# A nanobody against a bacterial pleckstrin homology domain-containing protein

The target is a bacterial pleckstrin homology domain-containing protein from Actinomycetes.

Target sequence: MIDFSNGSVFKLNPASPQELGPEVGPLLVPGEQVVACFKAMRDFVVFTDKRLIAVNVQGMTGSKKDFTSLPYSKVQAFSIETAGTFDLDAELDLWFSGLGKVRLEFKGNADIRGLGQMIAGYVL

Starting nanobody, numbered sequentially rather than by an antibody scheme: EVQLVESGGGLVQPGGSLRLSCAASGFTFSLYIMSWVRQAPGKGLEWVSYIAPLGWWTNYADSVKGRFTISRDNSKNTLYLQMNSLRAEDTASYYCARRSRRDLTYDVWGQGTLVTVSS

Predicted starting complex, target first:
Amino acid sequence: MIDFSNGSVFKLNPASPQELGPEVGPLLVPGEQVVACFKAMRDFVVFTDKRLIAVNVQGMTGSKKDFTSLPYSKVQAFSIETAGTFDLDAELDLWFSGLGKVRLEFKGNADIRGLGQMIAGYVL
Amino acid sequence: EVQLVESGGGLVQPGGSLRLSCAASGFTFSLYIMSWVRQAPGKGLEWVSYIAPLGWWTNYADSVKGRFTISRDNSKNTLYLQMNSLRAEDTASYYCARRSRRDLTYDVWGQGTLVTVSS
Repeated sequence: MIDFSNGSVFKLNPASPQELGPEVGPLLVPGEQVVACFKAMRDFVVFTDKRLIAVNVQGMTGSKKDFTSLPYSKVQAFSIETAGTFDLDAELDLWFSGLGKVRLEFKGNADIRGLGQMIAGYVL
Repeated sequence: EVQLVESGGGLVQPGGSLRLSCAASGFTFSLYIMSWVRQAPGKGLEWVSYIAPLGWWTNYADSVKGRFTISRDNSKNTLYLQMNSLRAEDTASYYCARRSRRDLTYDVWGQGTLVTVSS
């Protein structure tokens, strides 16, 4: 589960369609399409054309999963921070009205400017 | 004028390959999910594949997985479909379609390009 008090999801790498588990498809509304997926260890962040879905895998066996939907229509603000020369991570912050901030950290090879453009296209 | 123009269709033998292209104009191509949709003679529309605006995600109908590859070149405003291991049941008109950013529908369609797979 996303902890809005601490707000961070671990360093994310792109994930392929084959890595996305079967539980996400049934959560999508008719016609909703995935546009990007990222993972850190066992957790996923799925970007669709309507929302961000945070998938938190819990327990020793990973049998318990928590799916948190964060609609783009509820984002008040977002920011990107590009990686510096010695800074290996890029960041995306999303501010949700009444809930707080969600921080996603990406390894330094992530196209954070492209991600920012994509998010802007859905938020605005 | 918003336009999508497909090309690359033709006659091909079973097992052969074709590459379809779709030239887009009149809109900011890189902001849109793009799809291929096909229609076999006398049949309804069948969704084939989509690709995310920046190319980071693709998905395919089960009938074409492993044989077809969707791609895009945003610098050339062009969508592609590489079709390998073609079968007779792939015979159809292939349409390039733009996904609306306002709702979950397709709002711009090309005229289609015919692919015929036969001996």

Nothing here is measured: the structures and all effects on binding are a prediction model's presumably reasonable guesses.

## Trial 1: T58M

T58M, in CDR2, ranks about level with the starting design, which remains the baseline. The binder's Thr58 only grazes the target's Pro17, and methionine does the same. The position seems to lie at the rim of the interface, where a longer, greasier side chain finds nothing more to cover.

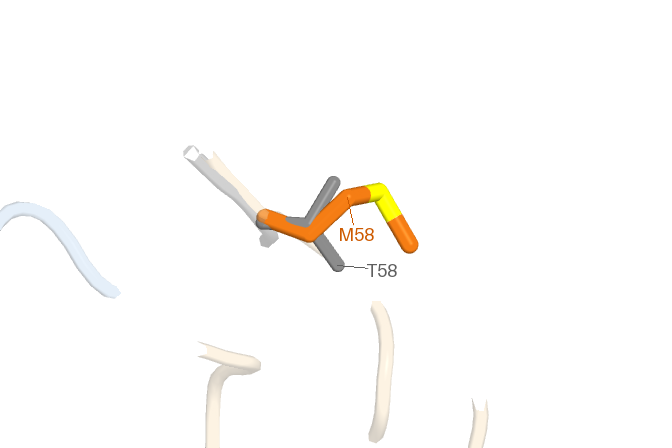
T58M, with the old side chain in gray and the new one in orange; target residues, blue in these close-ups, are too distant to be drawn here. Each close-up shows one of several predicted models, with close polar atoms joined by dashes; the description keeps to bonds found in a majority of the models.

## Trial 2: A52P

With A52P the design ranks far lower, and the baseline stands. Ala52 in CDR2 rests against Val35, a strand residue of the target, whereas the proline variant has no reliable placement at all. Proline adds bulk and restricts the backbone, here directly before the binder's Pro53. I suspect this close fit has room for little more than a methyl group.

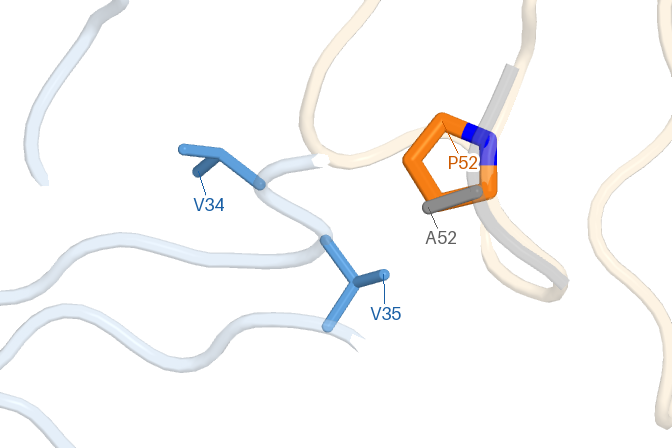
A52P beside the target's Val34 and Val35.

## Trial 3: L31M and Y50A

Together, L31M and Y50A rank far lower and are dropped. In the baseline, Leu31 of CDR1 leans on the target's helical Gln117, while Tyr50 of CDR2 covers the target's Gln33 and Val34 and hydrogen-bonds to the Val34 backbone. The variant cannot be placed with confidence. Alanine removes both ring and hydroxyl, a bigger chemical change than leucine to methionine, but this trial cannot apportion the blame.

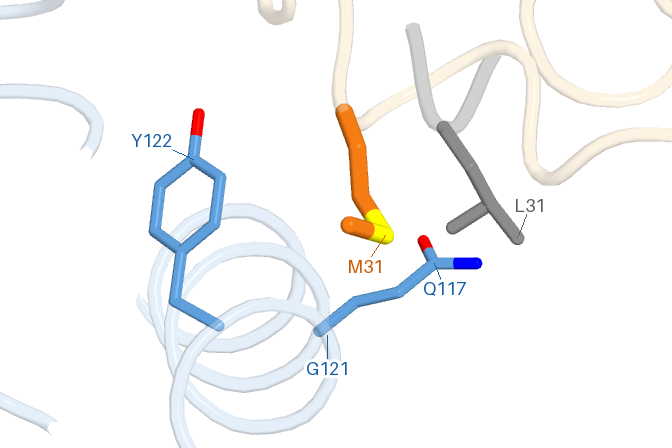
L31M near the target's Gln117, Gly121 and Tyr122.

## Trial 4: W56M and L104M

The pair W56M and L104M ranks higher and becomes the baseline. In CDR2, Trp56 lies against the target's Asp111, Gly114 and Leu115; Met56 instead meets the strand residues Ala36 and Phe38. In CDR3, Met104 keeps the leucine's contacts with the target's Gly31, Glu32 and Lys50 and also reaches Val29.

The neighbors adjust too. The binder's Leu54 picks up the target's Met118, and Arg99 now lies against and hydrogen-bonds to the target's Gln33, while Tyr106 loses its bond to that glutamine. Flexible methionines may settle more easily onto these nonpolar patches, though neither mutation can be credited alone.

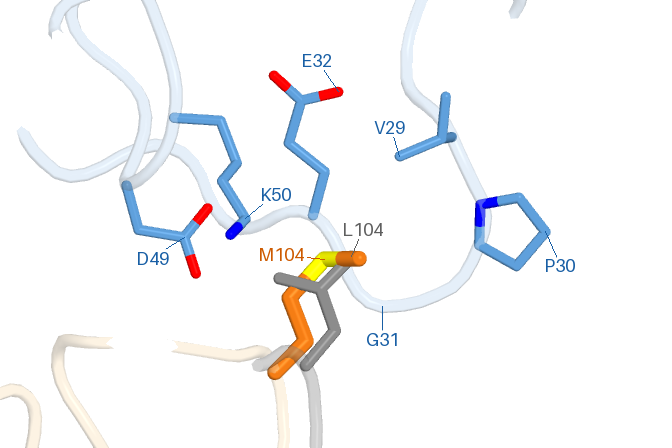
L104M among the target's Val29, Pro30, Gly31, Glu32, Asp49 and Lys50.

## Trial 5: L54Q

L54Q ranks far lower, so leucine stays. This CDR2 leucine sits on a target helix, touching Gly114, Leu115 and Met118; with glutamine, the model finds no convincing arrangement of the complex. A glycine leaves a shallow hollow on a helix face, here flanked by hydrophobic side chains. A polar amide would probably shed its water there with little in return.

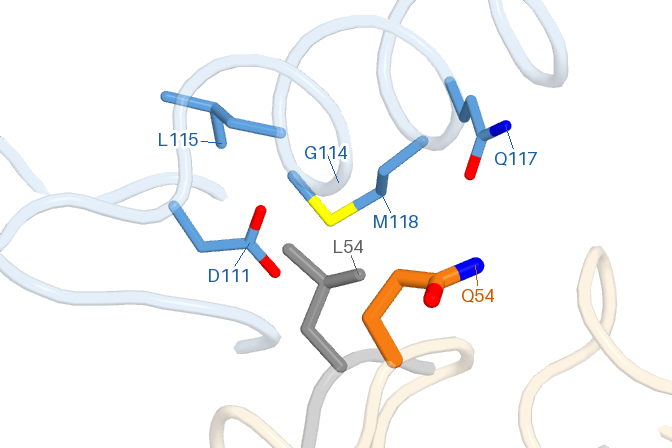
L54Q facing the target's Asp111, Gly114, Leu115, Gln117 and Met118.

## Trial 6: L54I and Y106N

Combining L54I with Y106N gives a design that ranks far lower and is discarded. The baseline has Leu54 on the same helix patch and Tyr106, in CDR3, just brushing the target's Gln33. The variant has no dependable binding mode. Isoleucine is just as hydrophobic but branches nearer the backbone, so shape may matter at position 54, although the loss of the ring at 106 could equally be responsible.

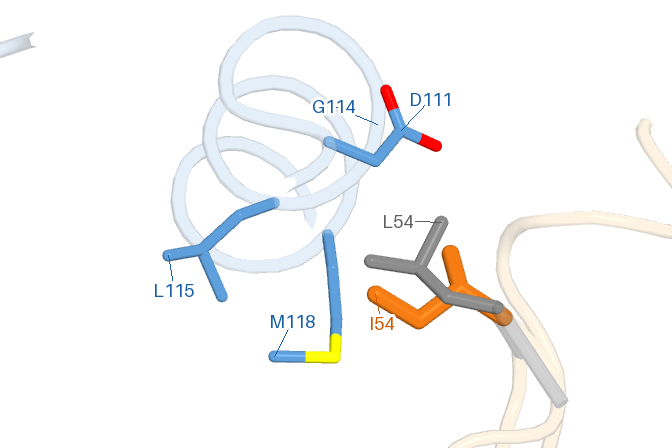
L54I with the target's Asp111, Gly114, Leu115 and Met118.

## Trial 7: L31F and Y106F

L31F with Y106F ranks lower, leaving the baseline as it is. The binder's Phe31 only skims the target's Gln117, where leucine sits snugly, and Phe106 loses even the tyrosine's faint touch on the target's Gln33. A rigid ring may fit the helix less well, and the missing hydroxyl may matter beside a glutamine. Either could explain the drop.

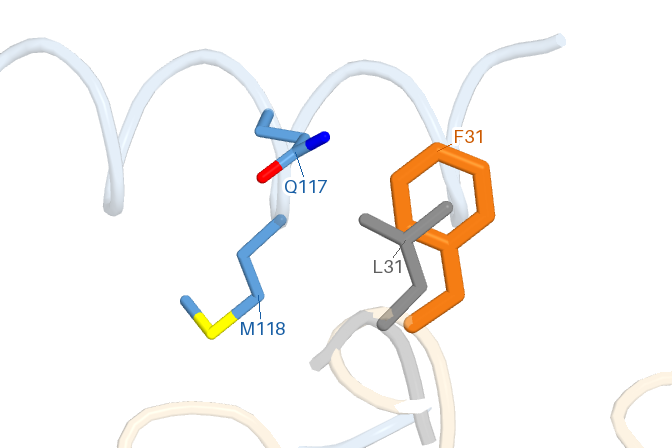
L31F next to the target's Gln117 and Met118.

## Trial 8: Y50S

On its own, Y50S ranks far lower and is not kept. The binder's Tyr50 lies on the target's Gln33 and bonds to the Val34 backbone, and with serine the predicted docking becomes unreliable. Serine still has a hydroxyl, but presumably holds it well short of the target. The change also strips away the ring's packing surface.

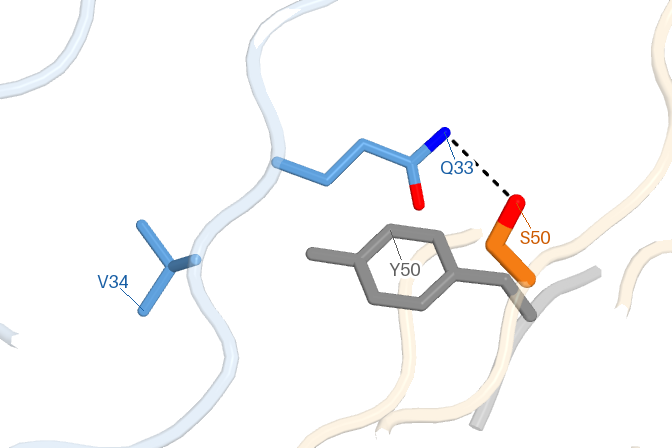
Y50S opposite the target's Gln33 and Val34.

## Trial 9: R99K

R99K ranks higher and is carried forward. At the base of CDR3, lysine does everything arginine does: it hydrogen-bonds to the target's Gly31 backbone and to Gln33, lies against Gln33, and forms a salt bridge with Asp49. A positive charge suits this cluster of oxygen atoms. What changes is that the binder's Tyr106 regains its hydrogen bond to the target's Gln33, perhaps because the smaller lysine head group leaves it room.

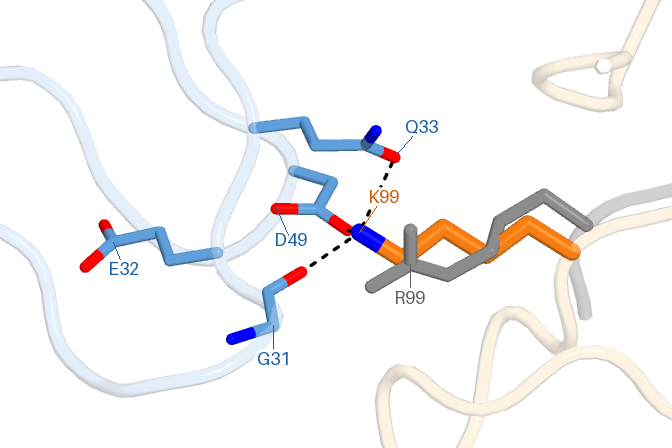
R99K with the target's Gly31, Glu32, Gln33 and Asp49.

## Trial 10: Y50G

Against the new baseline, Y50G ranks far lower and is set aside. Glycine has nothing to replace the tyrosine's contact with the target's Gln33 or its bond to the Val34 backbone, and no trustworthy complex emerges. It may also loosen the binder's own strand, but the similar result with serine suggests that losing the tyrosine side chain is explanation enough.

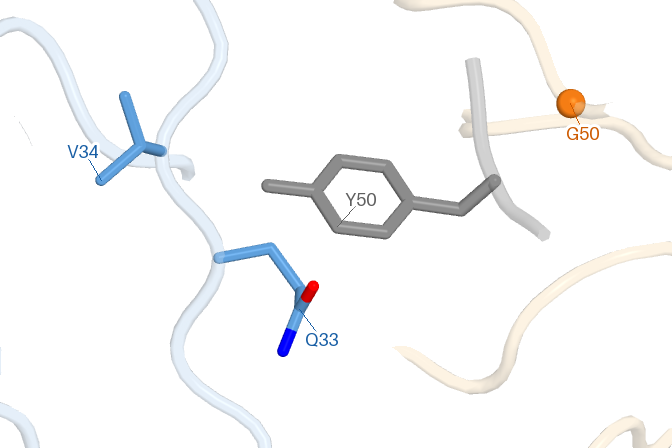
Y50G across from the target's Gln33 and Val34.

## Trial 11: L31N and L54R

The double mutation L31N and L54R ranks far lower, and both leucines stay. The binder's Asn31 no longer holds the target's Gln117. Arg54 keeps the leucine's contact with the target's Gly114 and adds a hydrogen bond to Gln117, while the binder's Trp57 loses touch with the target's Leu20.

The extra bond does not rescue the design. My reading is that an exposed polar contact is a poor exchange for well-fitted leucines on this helix, although the two effects cannot be separated.

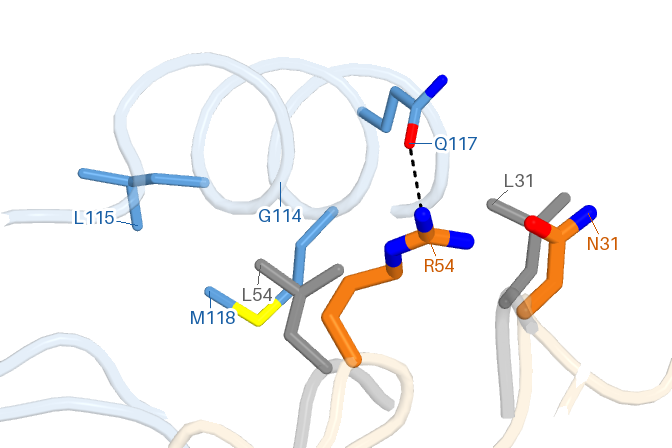
L54R and L31N along the target's Gly114, Leu115, Gln117 and Met118.

## Trial 12: T28A and R101L

With T28A and R101L, the design ranks higher and takes over as the baseline. Position 28 in CDR1 makes no lasting target contact as either residue. In CDR3, Arg101 hardly reaches the target's Gly121 and Tyr122, whereas Leu101 settles against both. A glycine beside an aromatic ring offers a natural seat for a compact hydrophobic side chain.

Elsewhere, the backbone of the binder's Arg102 gains a hydrogen bond to the target's Lys50, and the binder's Tyr50 lies against the target's Val34 again, while the binder's Ile33 leaves the target's Gln33. The contacts point toward R101L, but T28A could contribute indirectly.

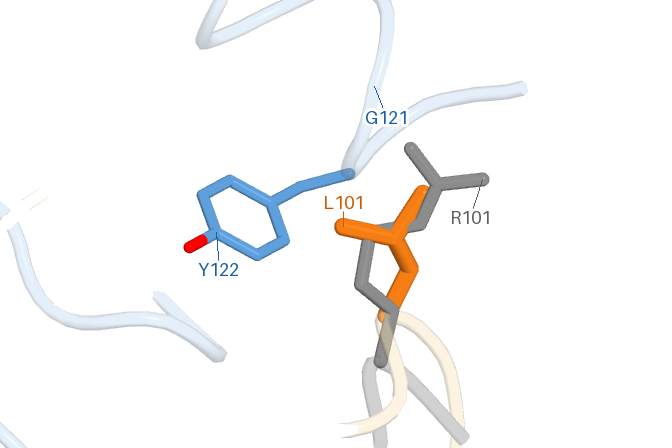
R101L at the target's Gly121 and Tyr122.

## Trial 13: Y50K

Y50K ranks far lower; the baseline is unchanged. The tyrosine covers the target's Gln33 and Val34 and bonds to the Val34 backbone, while the lysine variant fails to dock convincingly. Lysine is long and can donate hydrogen bonds, but it is flexible, charged and has no flat face. Reach alone is apparently not enough.

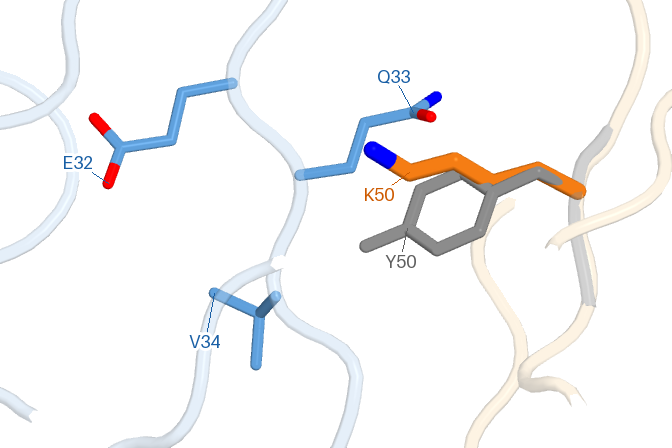
Y50K laid onto the baseline's pose, with the target's Glu32, Gln33 and Val34.

## Trial 14: R102H

R102H leaves the ranking essentially unchanged and is not adopted. The binder's His102 preserves the hydrogen bond to the target's Lys50, as expected for a bond made by the CDR3 backbone. Its ring also meets the target's Tyr122, without evident benefit. Arginine's side chain therefore seems dispensable here.

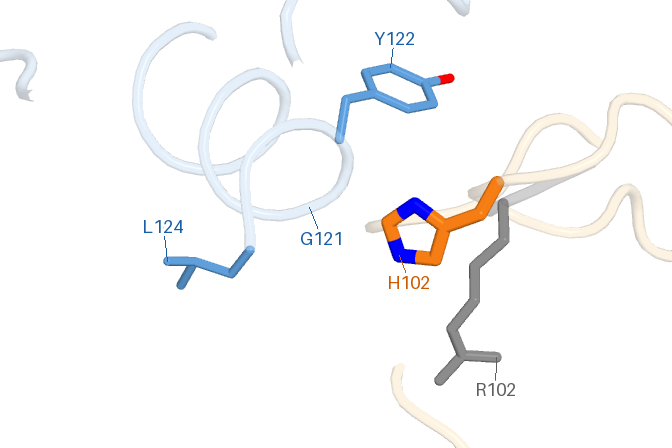
R102H near the target's Gly121, Tyr122 and Leu124.

## Trial 15: A52L and M56F

A52L paired with M56F ranks far lower and goes no further. In the baseline, the binder's Ala52 and Met56 touch the target's Val35 and Ala36, respectively; with both enlarged, the placement becomes uncertain. Crowding at 52 would agree with the proline result, and position 56 has already accommodated a tryptophan. That makes the leucine my main suspect, without clearing the phenylalanine.

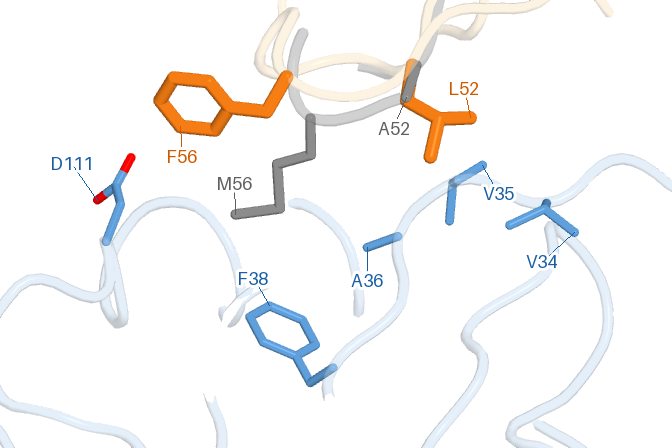
M56F and A52L laid onto the baseline's pose, with the target's Val34, Val35, Ala36, Phe38 and Asp111.

## Trial 16: Y50F and L101F

The design carrying Y50F and L101F ranks far lower, so the baseline holds. No credible complex remains in which to inspect contacts. The binder's Phe50 keeps a ring that could cover the target's Gln33 and Val34, but lacks the hydroxyl for the backbone bond. Phe101 may also be too bulky for the leucine's seat on the target's Gly121 and Tyr122. The result is consistent with a need for the hydroxyl but does not establish it.

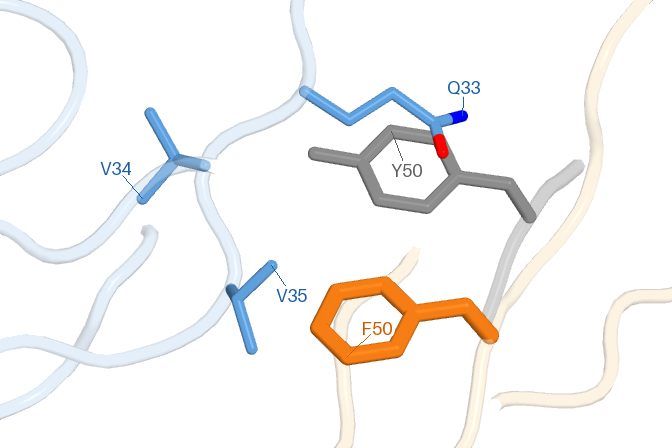
Y50F beside the target's Gln33, Val34 and Val35.

## Trial 17: I33V and R102D

I33V and R102D together rank far lower and are not retained. The binder shifts on the target. Its Val33, in CDR1, loses the isoleucine's contacts with the target's Val35 and Asp49, and its Asp102 loses the backbone bond to the target's Lys50. The binder's Tyr50 also slips off the target's Val34, and Trp57 off Ala36.

The shorter valine may leave a central gap, or the aspartate may be unwelcome near the target's acidic Asp49. With the whole binder displaced, cause and consequence are hard to tell apart.

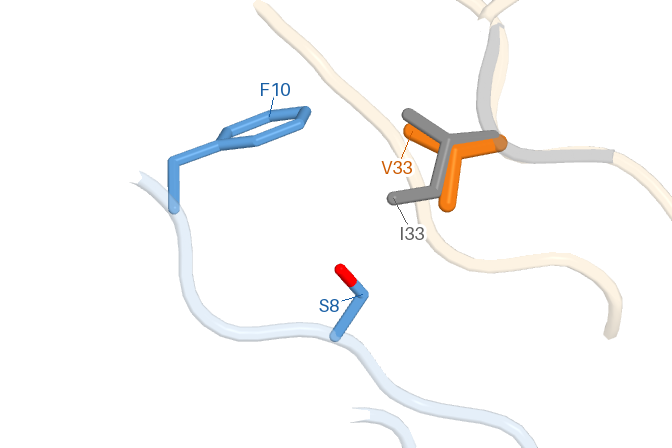
I33V, with the old binder laid onto the new pose, near the target's Ser8 and Phe10.

## Trial 18: L31I and Y50E

L31I with Y50E ranks far lower, and the baseline is kept. The binder's Leu31 on the target's Gln117 and Tyr50 on Gln33 and Val34 give way to a complex the model cannot settle. Glutamate lacks the ring and, when charged, cannot donate a hydrogen bond as tyrosine does. The other substitutions at 50 suggest this could suffice, so we learn little about isoleucine at 31.

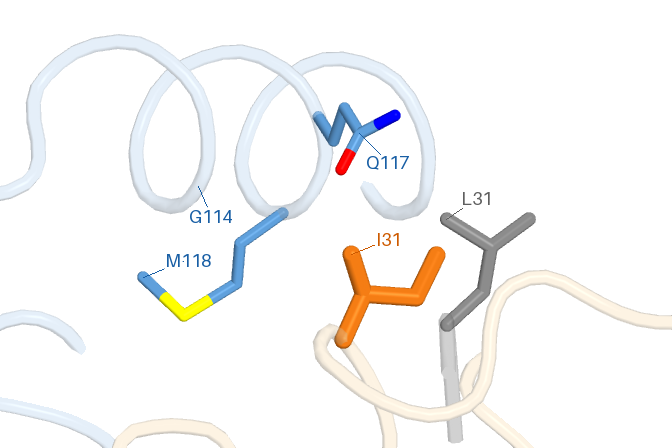
L31I near the target's Gly114, Gln117 and Met118.

## The final design

The best design overall comes from trial 12 and carries T28A, W56M, R99K, R101L and L104M. It ranks far higher than the start, and its interface is predicted with confidence.

Final sequence: EVQLVESGGGLVQPGGSLRLSCAASGFAFSLYIMSWVRQAPGKGLEWVSYIAPLGMWTNYADSVKGRFTISRDNSKNTLYLQMNSLRAEDTASYYCARKSLRDMTYDVWGQGTLVTVSS

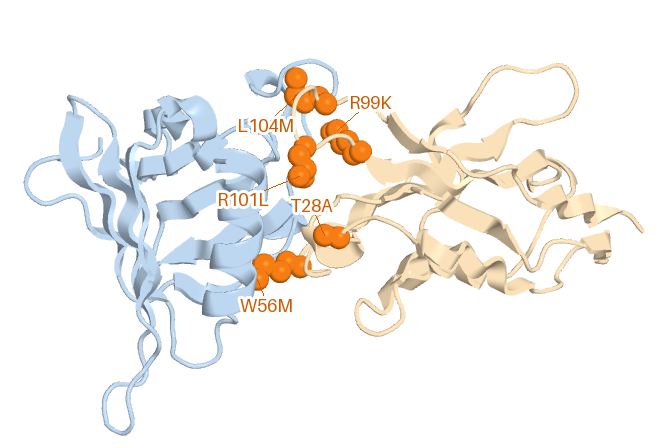
The final complex, with the target pale blue, the binder pale orange and the side chains that differ from the start as orange spheres.

## What this target wants from a binder

Along the target's Gln33 to Cys37, the predictions favor close packing anchored by the binder's Tyr50, with its ring and its hydrogen bond to the Val34 backbone. The binder's Ile33, small Ala52 and Pro53 gather around the target's Val35, and Met56 touches Ala36. Trp57 spans the target's Val34 to Cys37 along with Ser16 and Pro17, though neither it nor Pro53 is varied here.

On the target's helical face, the predictions favor leucines: Leu31 on Gln117, Leu54 on Gly114 and Met118, and Leu101 on Gly121 and Tyr122. At the target's loops, they favor a positive charge at binder position 99, lysine over arginine, to engage Gly31, Gln33 and Asp49. Tyr106 also bonds to Gln33, Met104 lies across Val29, Gly31, Glu32 and Lys50, and the backbone of residue 102 bonds to Lys50. Methionine at 58 and histidine at 102 make no real difference.

The clearest things to avoid for predicted binding are replacing Tyr50, putting proline at 52 and making 54 polar. Larger residues at 52 or 101, substitutions at 31 or 106, a shorter residue at 33 and an acid at 102 also look unfavorable, but that evidence comes only from paired mutations.